# Design review of a nanobody against CmtR

Target, the HTH-type transcriptional regulator CmtR from Actinomycetes: MLTCETRESALARLGRALADPSRCRILVALLDGVCYPGQLASHLGLTRSNVSNHLSCLRACGLVIATYEGRQVRYALADSHLTRALGELVQVVLAVDTDQPCPAEQAPLAGAVEMTGNRTGNR

Starting nanobody (VHH), numbered sequentially along the chain: DVQLVESGGGLVQPGGSLRLSCAASGFTIKNYTMSWFRQAPGKEREFIGAITAFLGTTYYADSEKGRFTISRDNSKNTLYLQMNSLRPEDTAVYYCAAKGYFGSIYDEDYEYWGQGTLVTVSS

Predicted structure:
Amino acid sequence: MLTCETRESALARLGRALADPSRCRILVALLDGVCYPGQLASHLGLTRSNVSNHLSCLRACGLVIATYEGRQVRYALADSHLTRALGELVQVVLAVDTDQPCPAEQAPLAGAVEMTGNRTGNR
Amino acid sequence: DVQLVESGGGLVQPGGSLRLSCAASGFTIKNYTMSWFRQAPGKEREFIGAITAFLGTTYYADSEKGRFTISRDNSKNTLYLQMNSLRPEDTAVYYCAAKGYFGSIYDEDYEYWGQGTLVTVSS
Repeated sequence: MLTCETRESALARLGRALADPSRCRILVALLDGVCYPGQLASHLGLTRSNVSNHLSCLRACGLVIATYEGRQVRYALADSHLTRALGELVQVVLAVDTDQPCPAEQAPLAGAVEMTGNRTGNR
Repeated sequence: DVQLVESGGGLVQPGGSLRLSCAASGFTIKNYTMSWFRQAPGKEREFIGAITAFLGTTYYADSEKGRFTISRDNSKNTLYLQMNSLRPEDTAVYYCAAKGYFGSIYDEDYEYWGQGTLVTVSS
């Protein structure tokens, strides 16, 4: 019996796809209804090959589908739930100071962690 | 009680300019893909161009290369079409249309349509 991918694993794979700024811009353009690689490249200021590479990655991850229209390829988001979720995500406003690094990325040196507090003892 | 009302049509001489307006009520145009269409007598409805919901990117039909400009004023909830270098073949009823962020801007499944404004280009 084949093992099915867990929902947590599928969500993590989506997160890795979204971690690239160019792929995010492509995904938002697809959400806007911009469907063709040439138009994506022109409007986003990306090369045609860069767009094609990202679209290939997104297709391999199951996030987009390609429909062949003669000499053109039309791309769309693969699922209506994904489309709806991305539409909500782009509206989220995070209350963060973008000039500060992520707290998890500023883990102190080993000695400093022991001196400034710990993650093992909850207050 | 969504409504789109086009205005600004009229008689203009060849080579002239005209600015069409589309006032929207019952929804916020910033959140919609807004498009202009036209229909000449005895012809099928023709896509002119769109301004997209999320990126605010403008798209134009190939036939309108550089003569027409789509813009919007979100504070007035109004879409505009600036038409320059008008020709007799631009004579048509001009419609604005709106759709949410689902689907391709190239599909004709727009949710809301205005009643149209007539533009006549004649000597």

All structures and effects on binding described here are computed predictions, plausible but never measured.

1. I105N replaced a hydrophobic residue in the binder's CDR3 with a polar amide. The starting design, which served as the baseline, had no reliable placement on CmtR, so Ile105 had no assignable contacts. Predicted binding under I105N was impaired, and the change was dropped. The variant could not be placed reliably either, leaving no structural explanation.

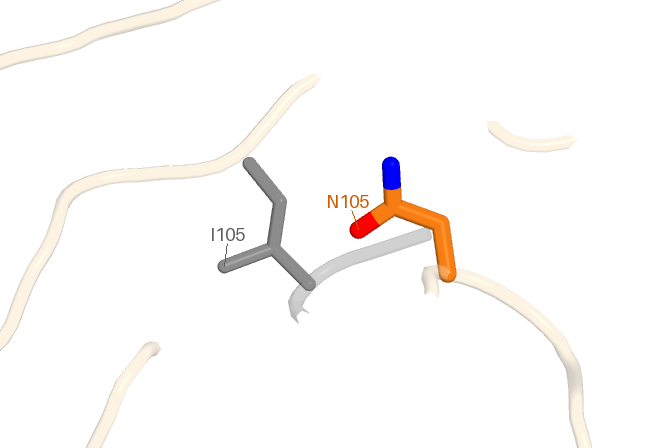
I105N with the old binder laid onto the new pose, the old side chain gray and the new one orange; target residues, blue in close-ups, are too distant to appear. These views use one predicted model apiece and draw its polar contacts as dashes; only those that persist from model to model count as bonds in the text.

2. T52K/T58Y/D107W put larger side chains at two CDR2 positions and one CDR3 position, none with a defined partner on the target. Upon these changes, the complex was predicted to form less readily, and the baseline stood. There was still no trustworthy binding mode, and the loss could not be assigned to any one change.

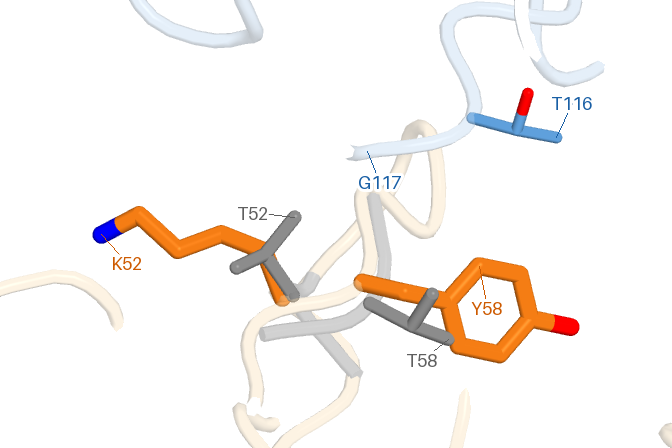
T52K and T58Y with target Thr116 and Gly117, the old binder laid onto the new pose.

3. F54I exchanged an aromatic ring in CDR2, likewise without assignable contacts, for a branched aliphatic side chain. Its computed effect on binding was favorable, and the variant became the baseline. The nanobody now had a defined position, with Ile54 against target Leu31 and Asp32 and its backbone hydrogen-bonded to Asp32. Isoleucine probably fitted a surface where the ring was too bulky.

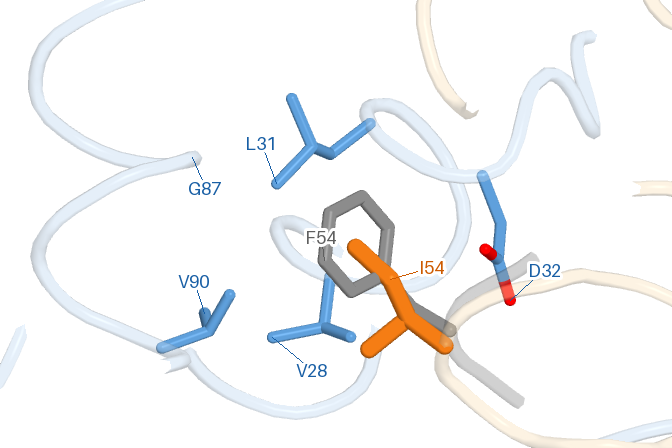
F54I with target Val28, Leu31, Asp32, Gly87 and Val90.

4. I105N was tried on this new baseline, where Ile105 rested on target Gly33 and the two backbones shared a hydrogen bond. The change pushed predicted binding sharply downward and was discarded. The nanobody no longer had a credible placement. Asparagine can make the same backbone bond in principle, so the nonpolar, beta-branched side chain may have been what held this stretch of CDR3 in position.

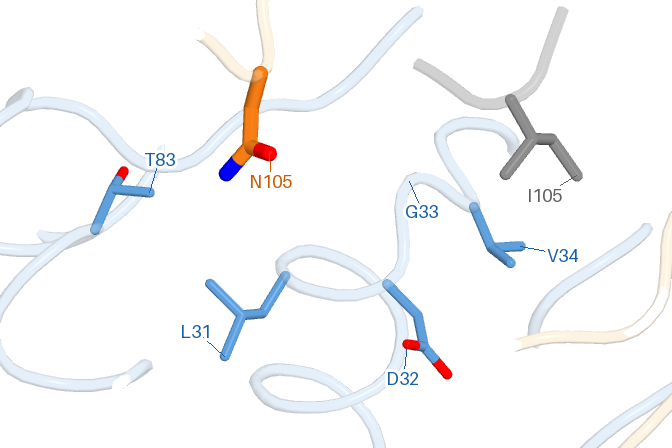
I105N laid onto the earlier design's pose, with target Leu31, Asp32, Gly33, Val34 and Thr83.

5. F102G removed a CDR3 ring that lay against Thr83 and Arg84 on a target helix. Predicted binding under F102G was greatly improved, and the change was carried forward. In place of those contacts, Gly102 made a main-chain hydrogen bond to the backbone of target Leu31. Losing the bulk and gaining glycine's flexibility probably let the loop approach closely enough to pair with the target.

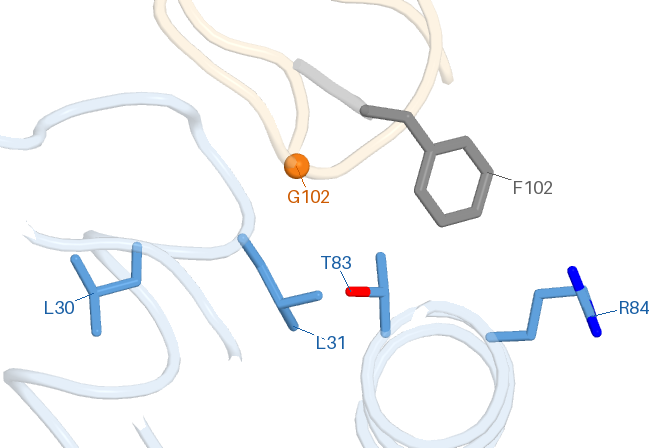
F102G with target Leu30, Leu31, Thr83 and Arg84.

6. Y101T shortened the neighboring CDR3 residue, a tyrosine that touched target Leu31 and Gly87 and hydrogen-bonded to Gln91. Upon Y101T, the complex was expected to form far less readily, so tyrosine stayed. Thr101 found no consistent partner, and binder Ile54 lost its contact with target Val90. Threonine was probably too short to cover this patch, and the ring may also have steadied CDR2 nearby.

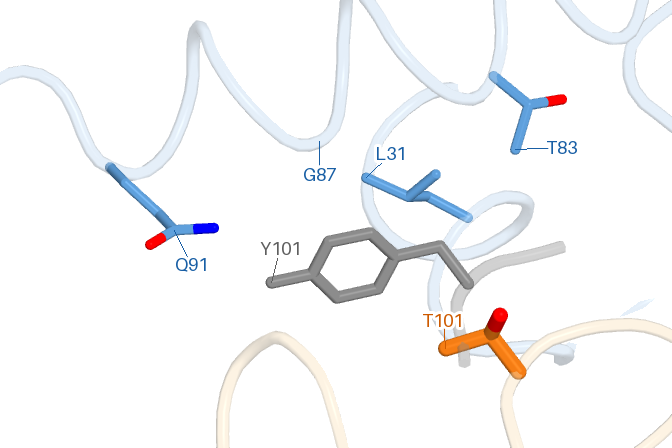
Y101T with target Leu31, Thr83, Gly87 and Gln91.

7. T33V swapped a hydroxyl for a methyl group in CDR1, where binder Thr33 only grazed target Asp32. The predicted effect on binding was about neutral, and the baseline kept threonine. Val33 made fuller contact with Asp32, but a nonpolar group beside an acidic residue presumably offered little.

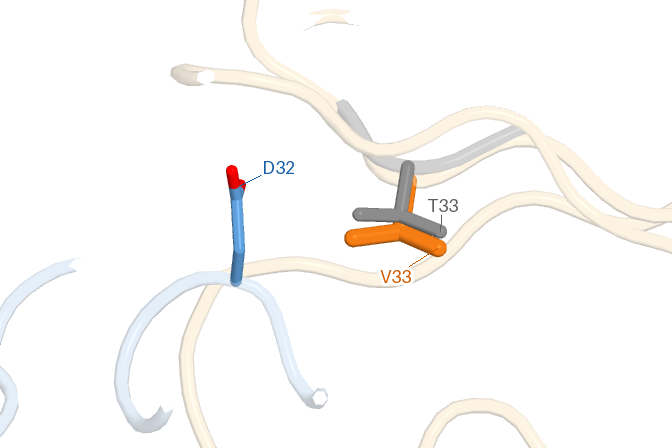
T33V with target Asp32.

8. A53L/T57L/Y59V altered three CDR2 residues. The backbone of Ala53 had bonded to target Asp32, Thr57 had touched target His43, and Tyr59 had touched target Val34 and His43. Together the changes pushed predicted binding upward, and all three entered the baseline. Leu53 kept the backbone bond, and Leu57 and Val59 both met His43, although position 59 no longer reached Val34. Elsewhere, the backbone of framework Tyr60 bonded to target Gln39, binder Tyr101 reached target Thr83, and binder Ser104 bonded to target Arg74. Aliphatic packing around His43 may have seated the whole nanobody better, but no single change could be credited.

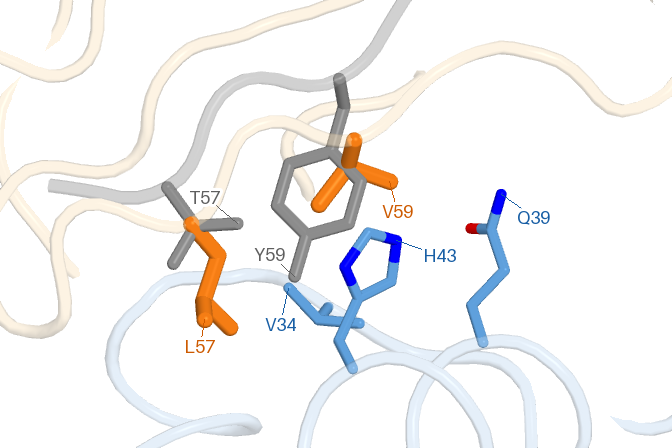
Y59V and T57L with target Val34, Gln39 and His43.

9. T52S took a methyl group from Thr52 in CDR2, which lay against target Asp32 and hydrogen-bonded to it. Predicted binding under T52S was essentially preserved, and the baseline was left alone. Ser52 made both interactions, suggesting that the shared hydroxyl mattered more than the methyl.

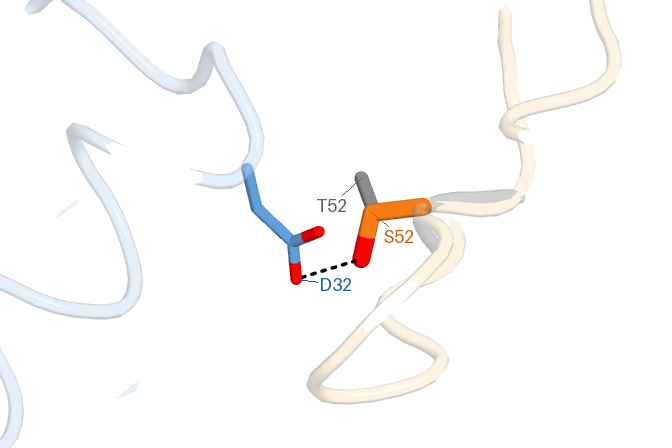
T52S with target Asp32, the old binder laid onto the new pose.

10. D107W replaced the CDR3 aspartate that formed a salt bridge with Arg74 on a target strand. With this change, the modelled complex formed less readily, and aspartate was retained. Trp107 lay against Arg74, but binder Ser104 lost its bond to that arginine. Binder Tyr106 also lost its contact with target Val34 and its bond to the Cys35 backbone. An indole can stack on arginine, but here it apparently could not replace the charge pair and disturbed the adjoining loop.

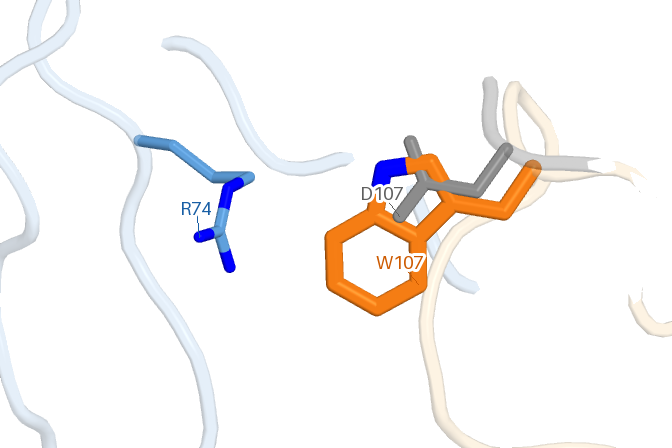
D107W with target Arg74.

11. I54H introduced a polar ring where Ile54 contacted target Val28, Leu31, Asp32 and Val90 and bonded to Asp32 through its backbone. The computed verdict on binding was unfavorable, and isoleucine remained. His54 kept all those contacts and added a hydrogen bond to Asp32, while binder Leu53 lost its own backbone bond to that residue. One bond was thus traded for another, and imidazole probably suited the largely hydrophobic patch less well.

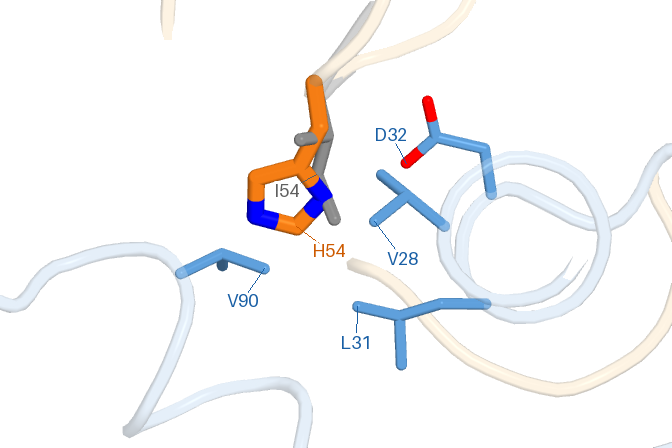
I54H with target Val28, Leu31, Asp32 and Val90.

12. G103L added a side chain to a CDR3 glycine that only brushed target Leu30, Gly33 and Cys35. It drove predicted binding steeply downward and was not kept. Leu103 rested on target Gly33 and paired its backbone with that of Asp32, but the nanobody moved. Binder Tyr101 gained bonds to target Gly87 and Gln91 while leaving Thr83, and binder Val59 and Tyr60 lost their links to target His43 and Gln39. The glycine's light contacts probably marked a tight space with no room for leucine.

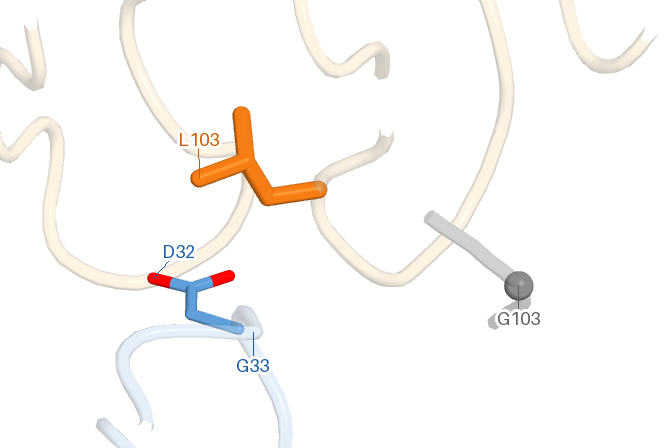
G103L with target Asp32 and Gly33, the old binder laid onto the new pose.

13. L55Y enlarged a CDR2 leucine that sat on target Val28 and Ala29 and bonded through its backbone to Asp32. Binding under L55Y was predicted to be impaired, so the baseline held. Tyr55 preserved those interactions and also reached target Leu44, but binder Tyr106 lost its packing with target Val34 and Cys35 and its bond to the Cys35 backbone. The extra reach in CDR2 seemed to come at the expense of CDR3's fit.

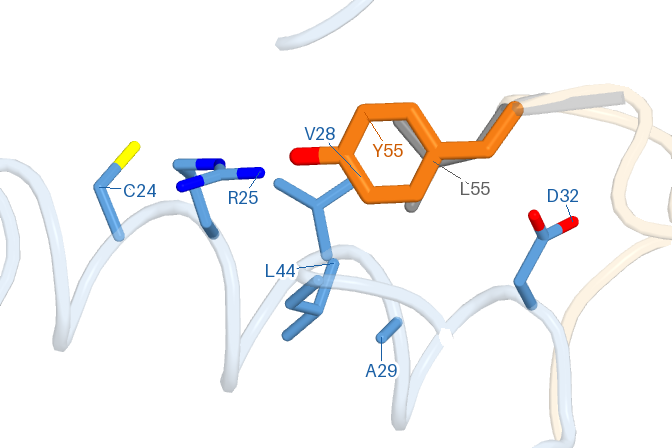
L55Y with target Cys24, Arg25, Val28, Ala29, Asp32 and Leu44.

14. S104W put an indole in place of the small CDR3 serine that hydrogen-bonded to target Arg74. Upon S104W, the complex was predicted to form much less readily, and the change was set aside. Trp104 lay on target Gly33 and Val34, and the nanobody was displaced. Binder Leu55 and Tyr101 gained interactions with target Asp32 and Gly87, respectively. However, binder Ile105 lost its backbone pairing with Gly33, and Val59 and Tyr60 again lost their links to target His43 and Gln39. The ring probably crowded the target loop.

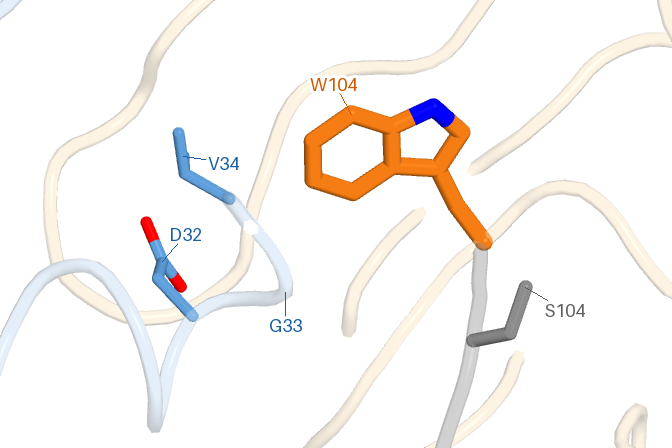
S104W with target Asp32, Gly33 and Val34, the old binder laid onto the new pose.

15. I54L/V59Y/G102L changed CDR2 and CDR3 together. Ile54 had touched target Val28, Leu31, Asp32 and Val90, Val59 had touched target His43, and Gly102 had paired with the target's Leu31 backbone. The predicted effect on binding was strongly unfavorable, and none was adopted. In a shifted pose, Leu54 met target Leu31, Val90 and Gln91, while Tyr59 bonded to target Asp32 and touched Val34 and His43. Leu102 touched Leu31 without the backbone bond. Binder residues 53 to 55 all lost their backbone bonds to Asp32, a likely cause of the decline, though the responsible change was not isolated.

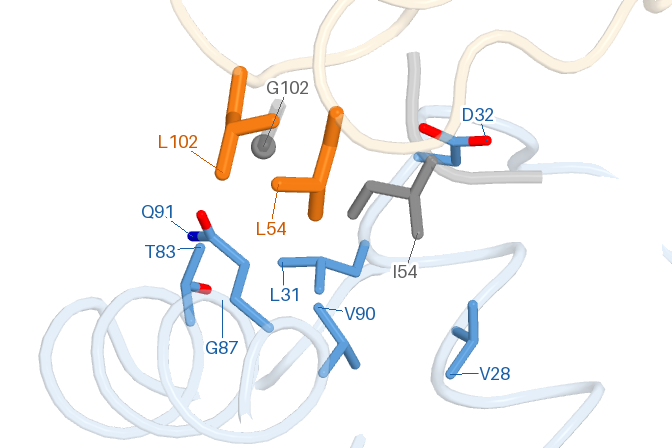
I54L and G102L with target Val28, Leu31, Asp32, Thr83, Gly87, Val90 and Gln91.

16. I105H placed an imidazole where Ile105 lay against target Gly33 and paired with its backbone. Expected binding fell a long way, and the baseline was unchanged. His105 bonded to the Gly33 backbone, but the main-chain pairing and packing were gone. Binder Tyr106 gave up target Val34 and its Cys35 bond for a bond to Glu69, and binder Tyr101 traded target Thr83 for a bond to Gly87. As with asparagine, a polar replacement seemed unable to hold the loop in register.

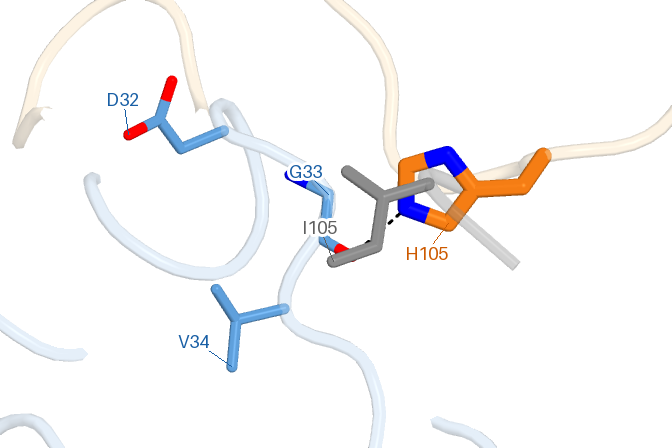
I105H with target Asp32, Gly33 and Val34.

17. T33N/L53Y/V59Y changed binder Thr33, which skimmed target Asp32, Leu53, whose backbone bonded to it, and Val59, which touched target His43. Predicted binding under these changes was severely impaired, and they were rejected. Asn33 bonded to the Asp32 backbone, Tyr59 spread over target Val34, Gln39 and His43, and the backbone of binder Thr58 bonded to His43. Yet Tyr53 lost the backbone bond and scarcely reached Asp32, binder Tyr101 left target Thr83, and binder Tyr106 lost its bond to target Cys35. These losses presumably outweighed the gains, but each change's share was unresolved.

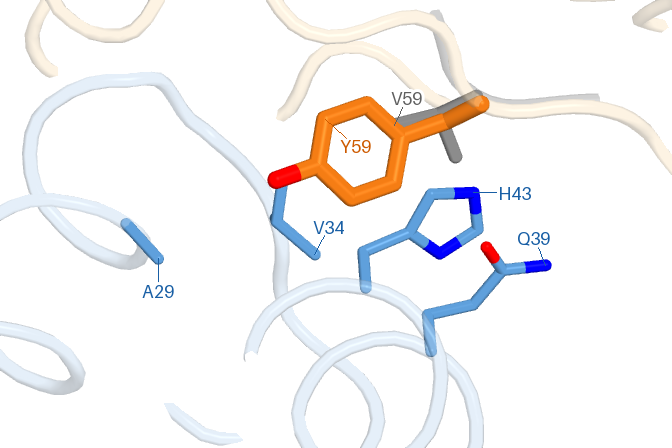
V59Y with target Ala29, Val34, Gln39 and His43.

The best design overall was variant 8, carrying A53L/F54I/T57L/Y59V/F102G. It had a confidently modelled interface and was predicted to bind far better than the start.

Its sequence: DVQLVESGGGLVQPGGSLRLSCAASGFTIKNYTMSWFRQAPGKEREFIGAITLILGLTVYADSEKGRFTISRDNSKNTLYLQMNSLRPEDTAVYYCAAKGYGGSIYDEDYEYWGQGTLVTVSS

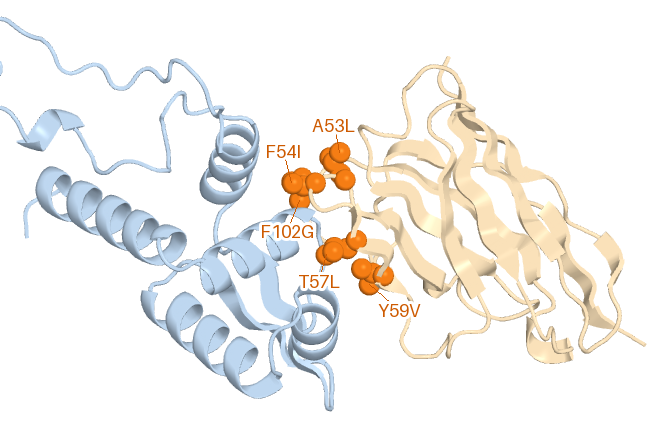
The whole final complex, with the target pale blue, the binder pale orange and side chains that differ from the start as orange spheres.

The predictions favored a binder that gripped target Leu31, Asp32 and Gly33 largely through its own backbone. In CDR2, that meant a hydroxyl at position 52 and the main chain of residues 53 to 55 directed at Asp32. Isoleucine at 54 and leucine at 55 suited the adjacent hydrophobic surface better than the rings tried there. Leu53, Leu57 and Val59 were favored as a set, with the latter two on target His43 and the neighboring Tyr60 backbone bonded to target Gln39.

In CDR3, the predictions favored a large aromatic Tyr101 across target Leu31, Thr83 and Gly87, followed by small residues: Gly102, Gly103 and Ser104. Nonpolar Ile105 paired with target Gly33, binder Tyr106 covered target Val34 to Tyr36 and Gln39, and acidic Asp107 joined Ser104 in holding target Arg74. The models argued against bulk at binder positions 102 to 104, polar replacements at 54 or 105, shortening Tyr101, and exchanging the salt bridge for a ring. Added contacts did not improve predicted binding when they cost these backbone bonds.